# Side-chain choices in a minibinder against an ADP-ribosyltransferase

The target, an ADP-ribosyltransferase: MAVRFFHGGVPGLRPGDLIRPGHERNHHDGCPWCEARARGEAHEGMDGPSQRTDRVYATPNRLYAKHYASLFGRGDLYRVEPVGEVDRSTEDTIETWCAPALRVIAAVDRAVLLTRSERRRLLREWGDADRAAGVTAHG

The starting 78-residue minibinder: SEVKELIKEAIEISKSFAIKELLEELYETPLYNDDDRSYLIMFVKYIIRTIKRMPYITESDEEVVKLLRKVLSILRSM

Here is the predicted structure of the unmutated complex.
């Protein structure tokens, strides 16, 4: 059985569509990190976004993917197939993989929000994953 | 409490509906004992990680993270 990967993201994608890194589309005008990066500088405020700018993220953990779908204000949850070379995310203690792109296989849920009970379960899973990985607090 | 006041300020500053809902749930979460405190620490870290995982960060998101780091500092010192 092949491992099934999920991605939570923008609503409205269809089977066959490609999900690409957001910064490549240059739709982030006004983002302080995007602007500093374009100048070859570090942003001096908060640490930048943790994700890699040349990758998109997929996880076999459906609940974790659903969490990210909910951040798009009722985004969609997709089953996806990684396209290109994949490697394990170092930013996520919950099992997550990075790829240059993801191909949408199916929309498995649309317009999702995470319920409070789902959030409590995810927080438990996240804490457990941190302990298993030996991760100390990240402030 | 100071923790509740910081969370309330973060709610008022946030421009994201999804983040506001997380912060409101955080505000409603009890803080009576060490188990509650441990859960709140995880929840604050969860919200910070969520904001940082977004493909871009607005000025209001930066202010929310700053407030949440103060909350985290207080929770860890109790």
């Amino acid at each position: 059985m092949a491992v099934r990967f999920f991605h939570g993201g923008v609503p409205g994608l269809r089977p066959g569509d490609l999900i690409r890194p957001g910064h490549e589309r240059n739709h982030h005008d006004g983002c302080p990190w995007c602007e500093a990066r374009a100048r070859g500088e570090a942003h001096e405020g908060m640490d930048g976004p943790s994700q890699r700018t040349d990758r998109v993220y997929a996880t076999p953990n459906r609940l974790y993917a659903k969490h990210y779908a909910s951040l798009f204000g009722r985004g969609d949850l997709y089953r996806v197939e990684p396209v290109g070379e994949v490697d394990r995310s170092t930013e996520d203690t919950i099992e997550t993989w990075c790829a240059p792109a993801l191909r949408v296989i199916a929309a498995v849920d649309r317009a999702v929000l995470l319920t409070r009970s789902e959030r409590r379960r995810l927080l438990r899973e996240w804490g457990d994953a941190d302990r298993a990985a030996g991760v100390t607090a990240h402030g | 409490s100071e923790v509740k006041e910081l969370i309330k300020e973060a709610i008022e500053i946030s421009k994201s509906f999804a983040i506001k809902e997380l912060l409101e749930e955080l505000y409603e979460t009890p803080l009576y004992n060490d188990d509650d405190r441990s859960y709140l620490i995880m929840f604050v870290k969860y919200i910070i990680r969520t904001i940082k995982r977004m493909p871009y960060i607005t000025e209001s998101d930066e202010e929310v993270v700053k407030l949440l780091r103060k909350v985290l500092s207080i929770l860890r010192s109790m």

Binder helices 2 and 3 lie against a target helix bearing R116, R119, L123 and W126. Helix 3 also reaches target H67, Y68 and D92, while the following loop and helix 4 meet target W33, M46 and P49. All structures are computed, and each outcome comes from comparing predicted interfaces, not from measurement.

## Trial 1

What do E25R, T50V and R53M do to the starting design?

Predicted binding is far worse. The variant cannot be placed reliably, so only the old contacts offer clues. The substitutions remove groups that form salt bridges with target R119 and D92 and a hydrogen bond with target H67.

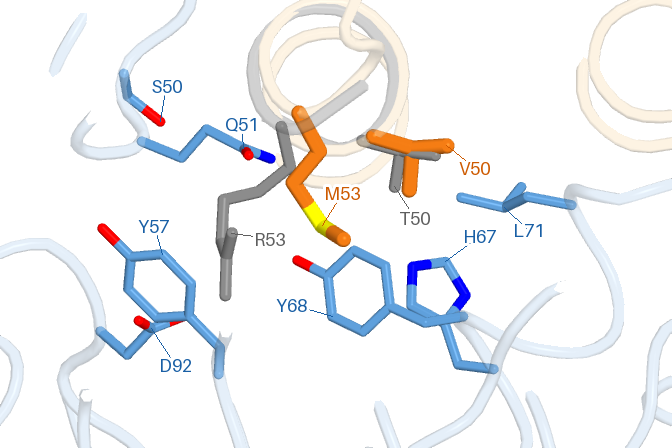
R53M and T50V laid onto the earlier pose near target H67, Y68 and D92, with old side chains gray, new ones orange and target residues blue. Only one of the repeated predictions is pictured each time, with dashes for its possible hydrogen bonds; some don't hold up in repeat predictions, and the text doesn't count them.

## Trial 2

How do M42S, K52S and P55L fare?

They are expected to hurt. Binder L55 reaches target H23, but the serines seem too short: packing on target G127 and the salt bridge to target D47 both disappear.

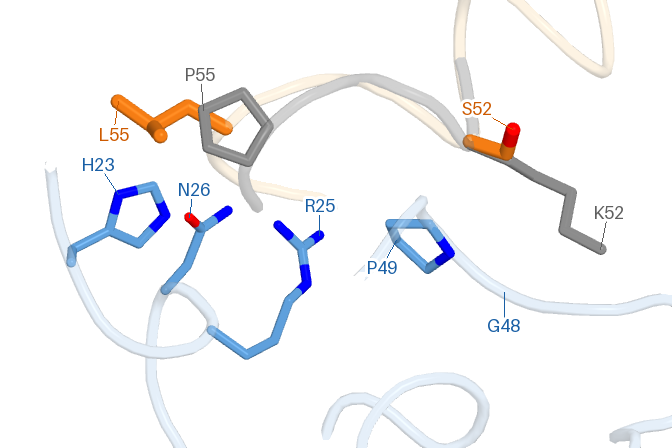
P55L and K52S near target H23 and P49, with the old binder laid onto the new pose.

## Trial 3

What follows from Y39W, R53T and R69L?

The variant is predicted to bind worse. Threonine touches target Q51 but lacks arginine's packing on target Y57 and Y68 and its salt bridge to D92. That loss may matter, although the pose also shifts.

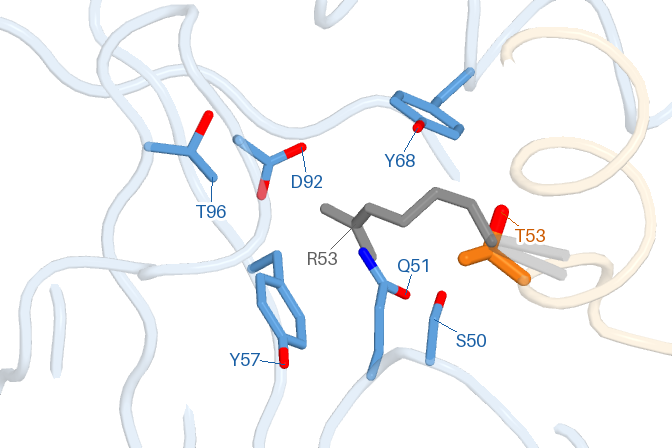
R53T near target Q51, Y57, Y68 and D92.

## Trial 4

What does Y46F do alone?

It is expected to help, and the variant becomes the running best. The ring still nestles against target H67, L122, L123 and W126, while giving up hydrogen bonds to H67 and R119. In this largely nonpolar pocket, those bonds may not repay the cost of stripping water from a hydroxyl.

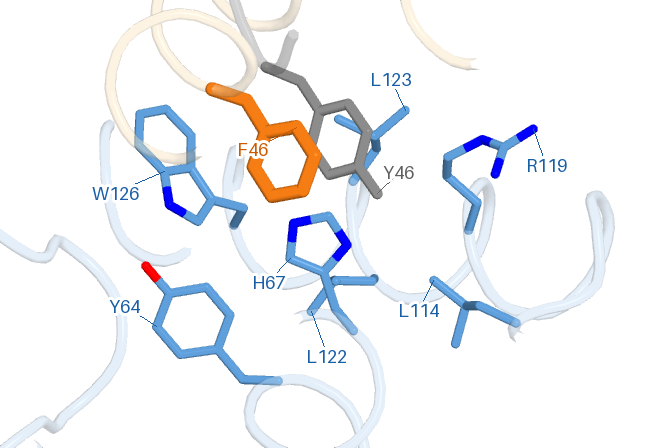
Y46F among target H67, L122, L123 and W126.

## Trial 5

What happens on adding M54K, P55G and I57L?

Predicted binding hardly changes, so the running best stays. The new residues add contacts with target L71, Q51 and G48, respectively, perhaps offset by binder R49 losing its packing on target E91.

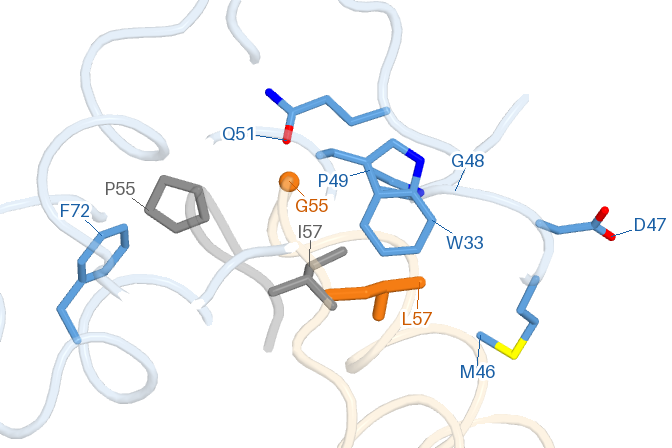
I57L and P55G near target W33, G48, P49 and Q51.

## Trial 6

How does a variant with E25Q, F46Y and R49Y compare?

It is predicted to bind far worse. Salt bridges to target R119, R120 and E91 vanish, and in the shifted pose binder Y46 leaves target H67 and L122. Both the lost charges and the restored hydroxyl may contribute.

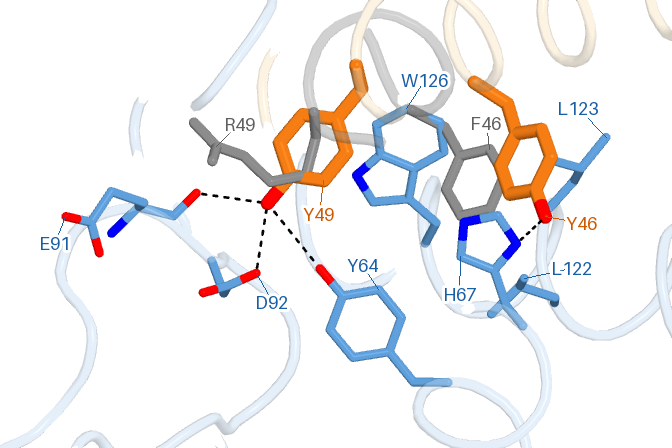
F46Y and R49Y near target H67, E91 and W126.

## Trial 7

What is the effect of R49P, E62H and K66V?

Together they are expected to hurt. Binder H62 gains a hydrogen bond to target W33, but V66 only grazes target M46, and P49 loses arginine's hold on target E91. Proline probably also strains helix 3.

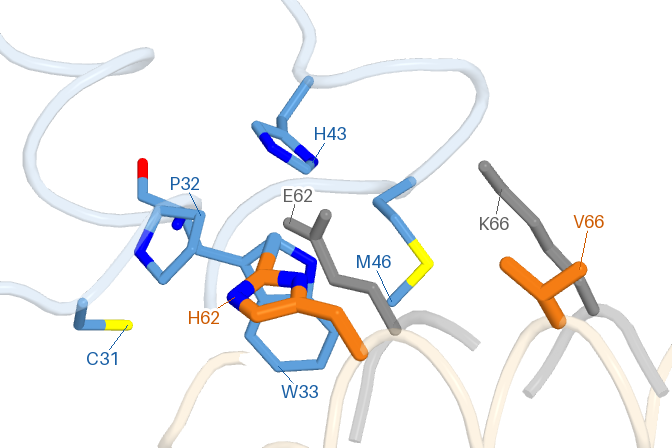
E62H and K66V beside target W33 and M46.

## Trial 8

Where do E28D, M42V and F43Y leave the design?

Predicted binding is about level, and none is kept. Binder V42 still rests on target W126 and G127, and Y43 on target L123. The shorter aspartate loses the salt bridge to target R116, apparently tolerable in this combination.

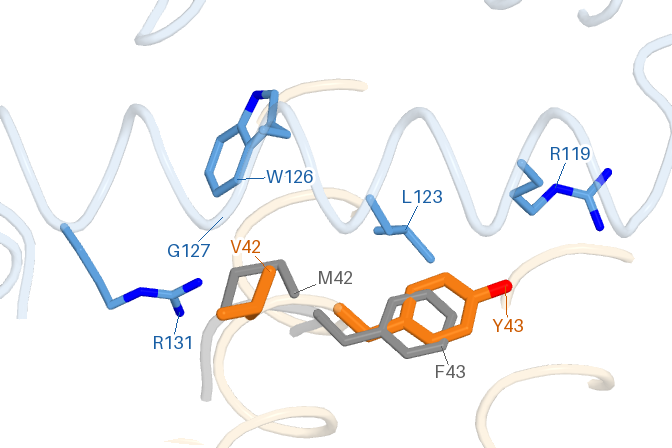
M42V and F43Y beside target L123, W126 and G127.

## Trial 9

What comes of S16D, P55G and E62M?

The variant is predicted to bind better, and all three join Y46F in the running best. Where glutamate touches target M46, methionine also covers W33, G48 and P49, a plausible match of nonpolar surfaces. Binder D16 and G55 make little or no contact, though their contributions cannot be separated out.

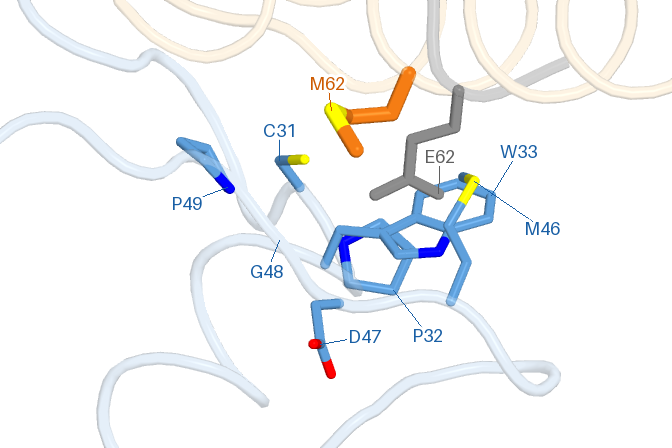
E62M among target W33, M46, G48 and P49.

## Trial 10

Do A18I, E59R and E63F help or hurt?

They are expected to hurt. Binder I18 keeps the contact with target L71, R59 trades packing on target C31 and P32 for a salt bridge to E44, and F63 loses touch with target W33. The lost packing may outweigh the new charge pair.

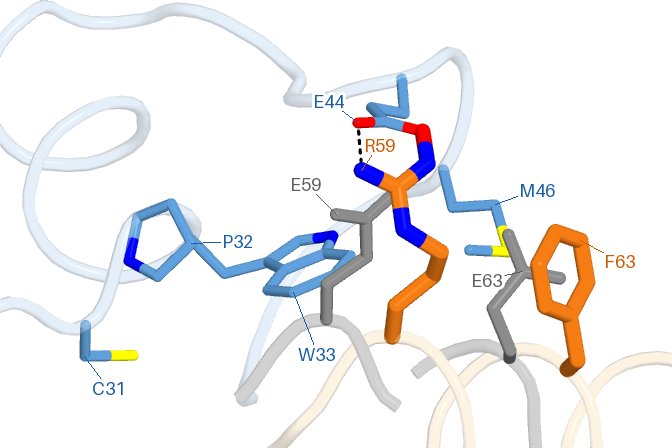
E59R and E63F near target C31, P32, W33 and E44.

## Trial 11

What about F46M with M54K and I57L?

Predicted binding worsens. Binder M46 trades target L122 for R119, and K54 leaves target L71. Since M54K and I57L appear in the neutral trial 5, suspicion falls on the flexible methionine, which may fill the pocket less well than a ring.

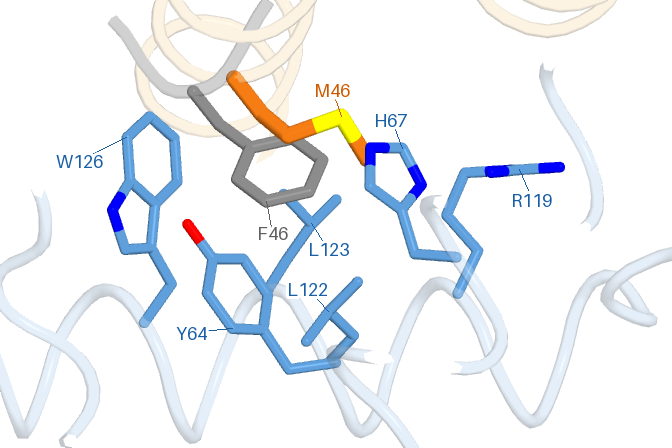
F46M among target H67, R119, L122 and W126.

## Trial 12

How does the design respond to F43E, R53I and E59H?

It is predicted to bind far worse. Binder I53 retains target Y68 but loses Y57 and the D92 salt bridge, while H59 keeps only target P32. Binder E43 puts a charge against nonpolar target L123, probably a further cost.

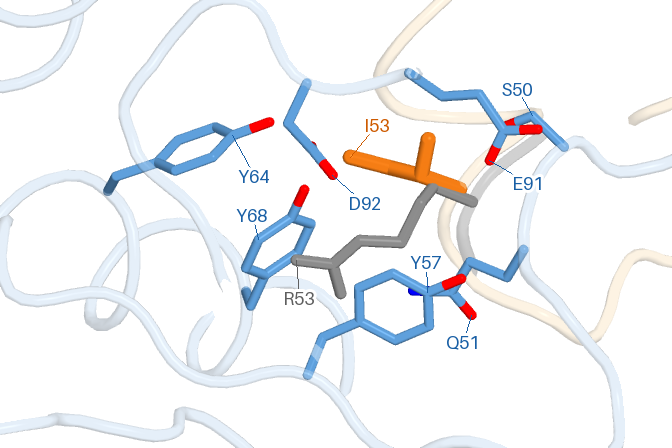
R53I near target Y57, Y68 and D92.

## Trial 13

What do E28W, Y56I and K66Y bring?

They are expected to hurt greatly. The new aromatic residues cannot replace the salt bridges to target R116 and E44, and binder position 56 moves from target H27 and H28 to R25. These scattered losses may add up.

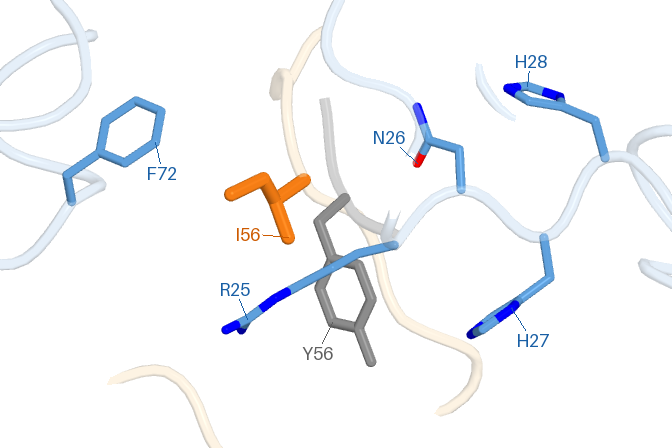
Y56I near target R25, H27 and H28.

## Trial 14

How does K45F perform by itself?

The variant is predicted to bind worse. Lysine lies along target W126 and pairs with D130, whereas phenylalanine meets target H138 and G139 instead. A long chain with a positive tip seems to suit this aromatic and acidic patch.

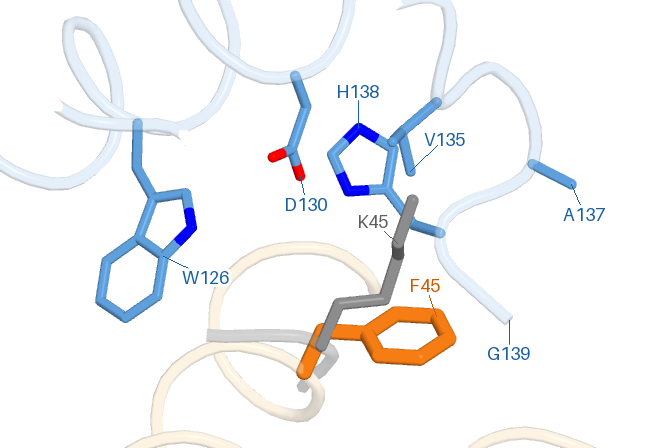
K45F near target W126, D130, H138 and G139.

## Trial 15

What results from D16S, F46Y and K52N?

Predicted binding is far worse. Binder Y46 hydrogen-bonds to target H67, but the pose shifts, N52 lacks the backbone bond to target Q51, and M62 leaves target G48 and P49. Position 16 stays out of contact. Trial 4 suggests the hydroxyl bears part of the cost.

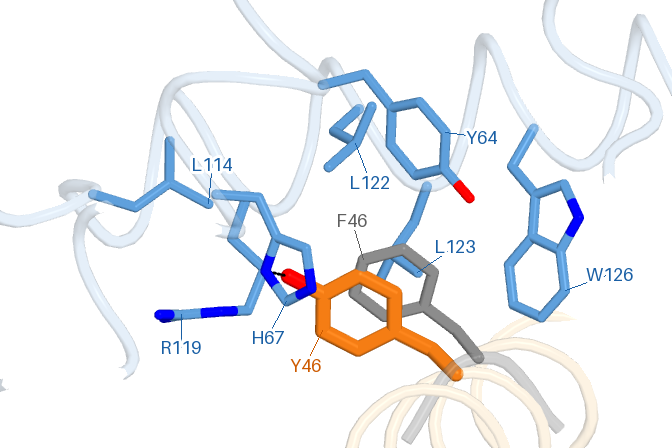
F46Y among target H67, R119, L122 and W126.

## Trial 16

What does the single substitution K66D do?

It is expected to hurt. Lysine pairs with target E44 and leans on target M46, and aspartate does neither. It is shorter and may be repelled by E44. New salt bridges elsewhere, to target D47, apparently do not compensate.

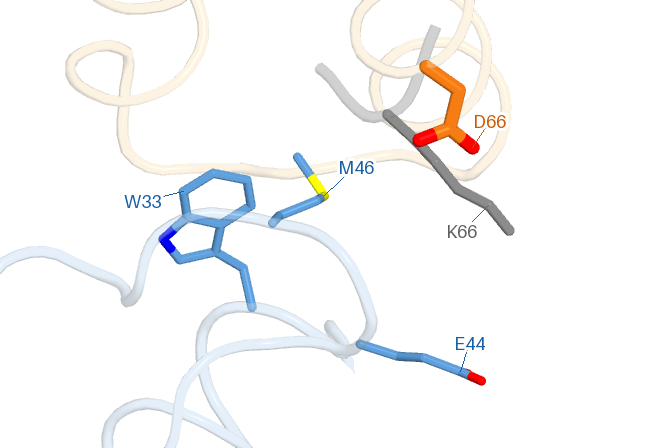
K66D near target W33, E44 and M46.

## Trial 17

How do R49H, M54K and E59K work out?

The variant is predicted to bind better and becomes the running best. Binder R49 merely rests on target W126, while histidine adds hydrogen bonds to target Y64, Y68, D92 and the E91 backbone. Binder K54 keeps target L71, and K59 loses target W33. The histidine network is the likeliest cause, though no trial isolates it.

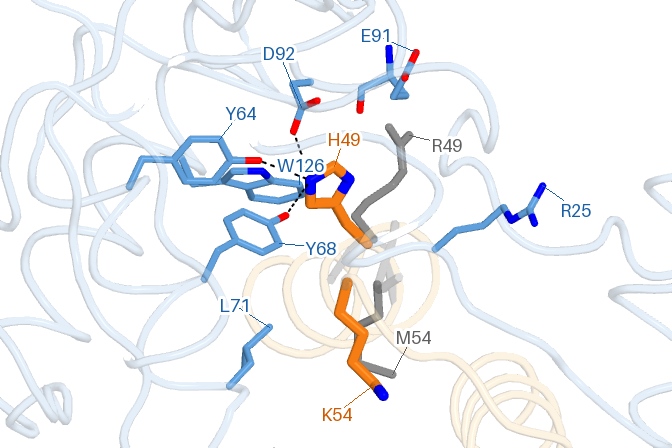
R49H and M54K near target Y64, Y68, L71, E91 and D92.

## Trial 18

What changes with E28K, Y39L and E63Q?

Predicted binding is worse. All three positions disengage, from target R116, L123 and W33, respectively. Lysine may repel the arginine that glutamate attracts, and leucine probably lacks tyrosine's reach.

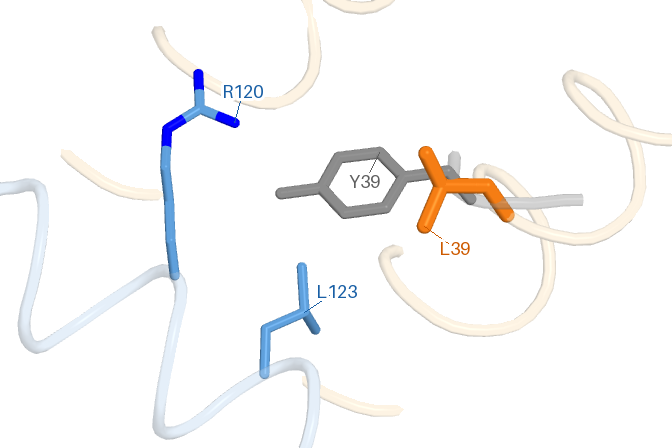
Y39L near target R120 and L123.

## Trial 19

What is expected of A18S, F46Y and G55P?

They are expected to hurt badly. Binder S18 and Y46 add hydrogen bonds to the target's L71 backbone and H67, and P55 meets target F72. However, binder K45 slips off target W126, and H49 loses its bond to target E91. The hydroxyl may unsettle these neighbors, or proline may constrain the loop.

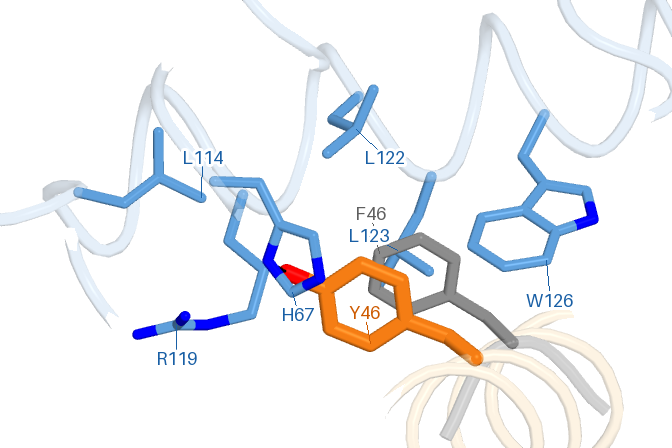
F46Y beside target H67, L122, L123 and W126.

## What this target wants

The overall best design comes from trial 17 and is predicted to bind far better than the start. It carries S16D, Y46F, R49H, M54K, P55G, E59K and E62M.

Its sequence: SEVKELIKEAIEISKDFAIKELLEELYETPLYNDDDRSYLIMFVKFIIHTIKRKGYITKSDMEVVKLLRKVLSILRSM

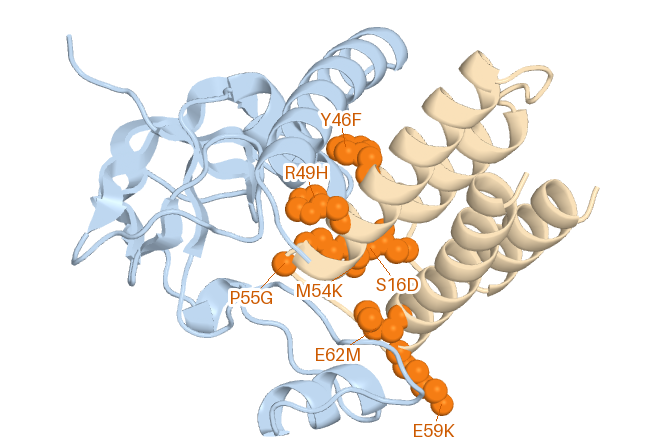
The final complex, with the target pale blue, the binder pale orange and substituted side chains as orange spheres.

The predictions favor an interface centered on binder helix 3: phenylalanine at 46 for the nonpolar pocket, histidine at 49 for the polar network, and arginine at 53 to span target tyrosines and reach D92. On helix 4, they favor methionine at 62 against target W33 and P49. Binder lysines 45 and 66 complement target D130 and E44, while binder E25 and E28 face target arginines. Only the preferences at 45, 46 and 66 rest on single substitutions; the others are inferred from combinations.

The predictions argue against a hydroxyl at binder position 46, phenylalanine at 45 and aspartate at 66, and, less directly, against uncharged residues at 53 and proline within helix 3.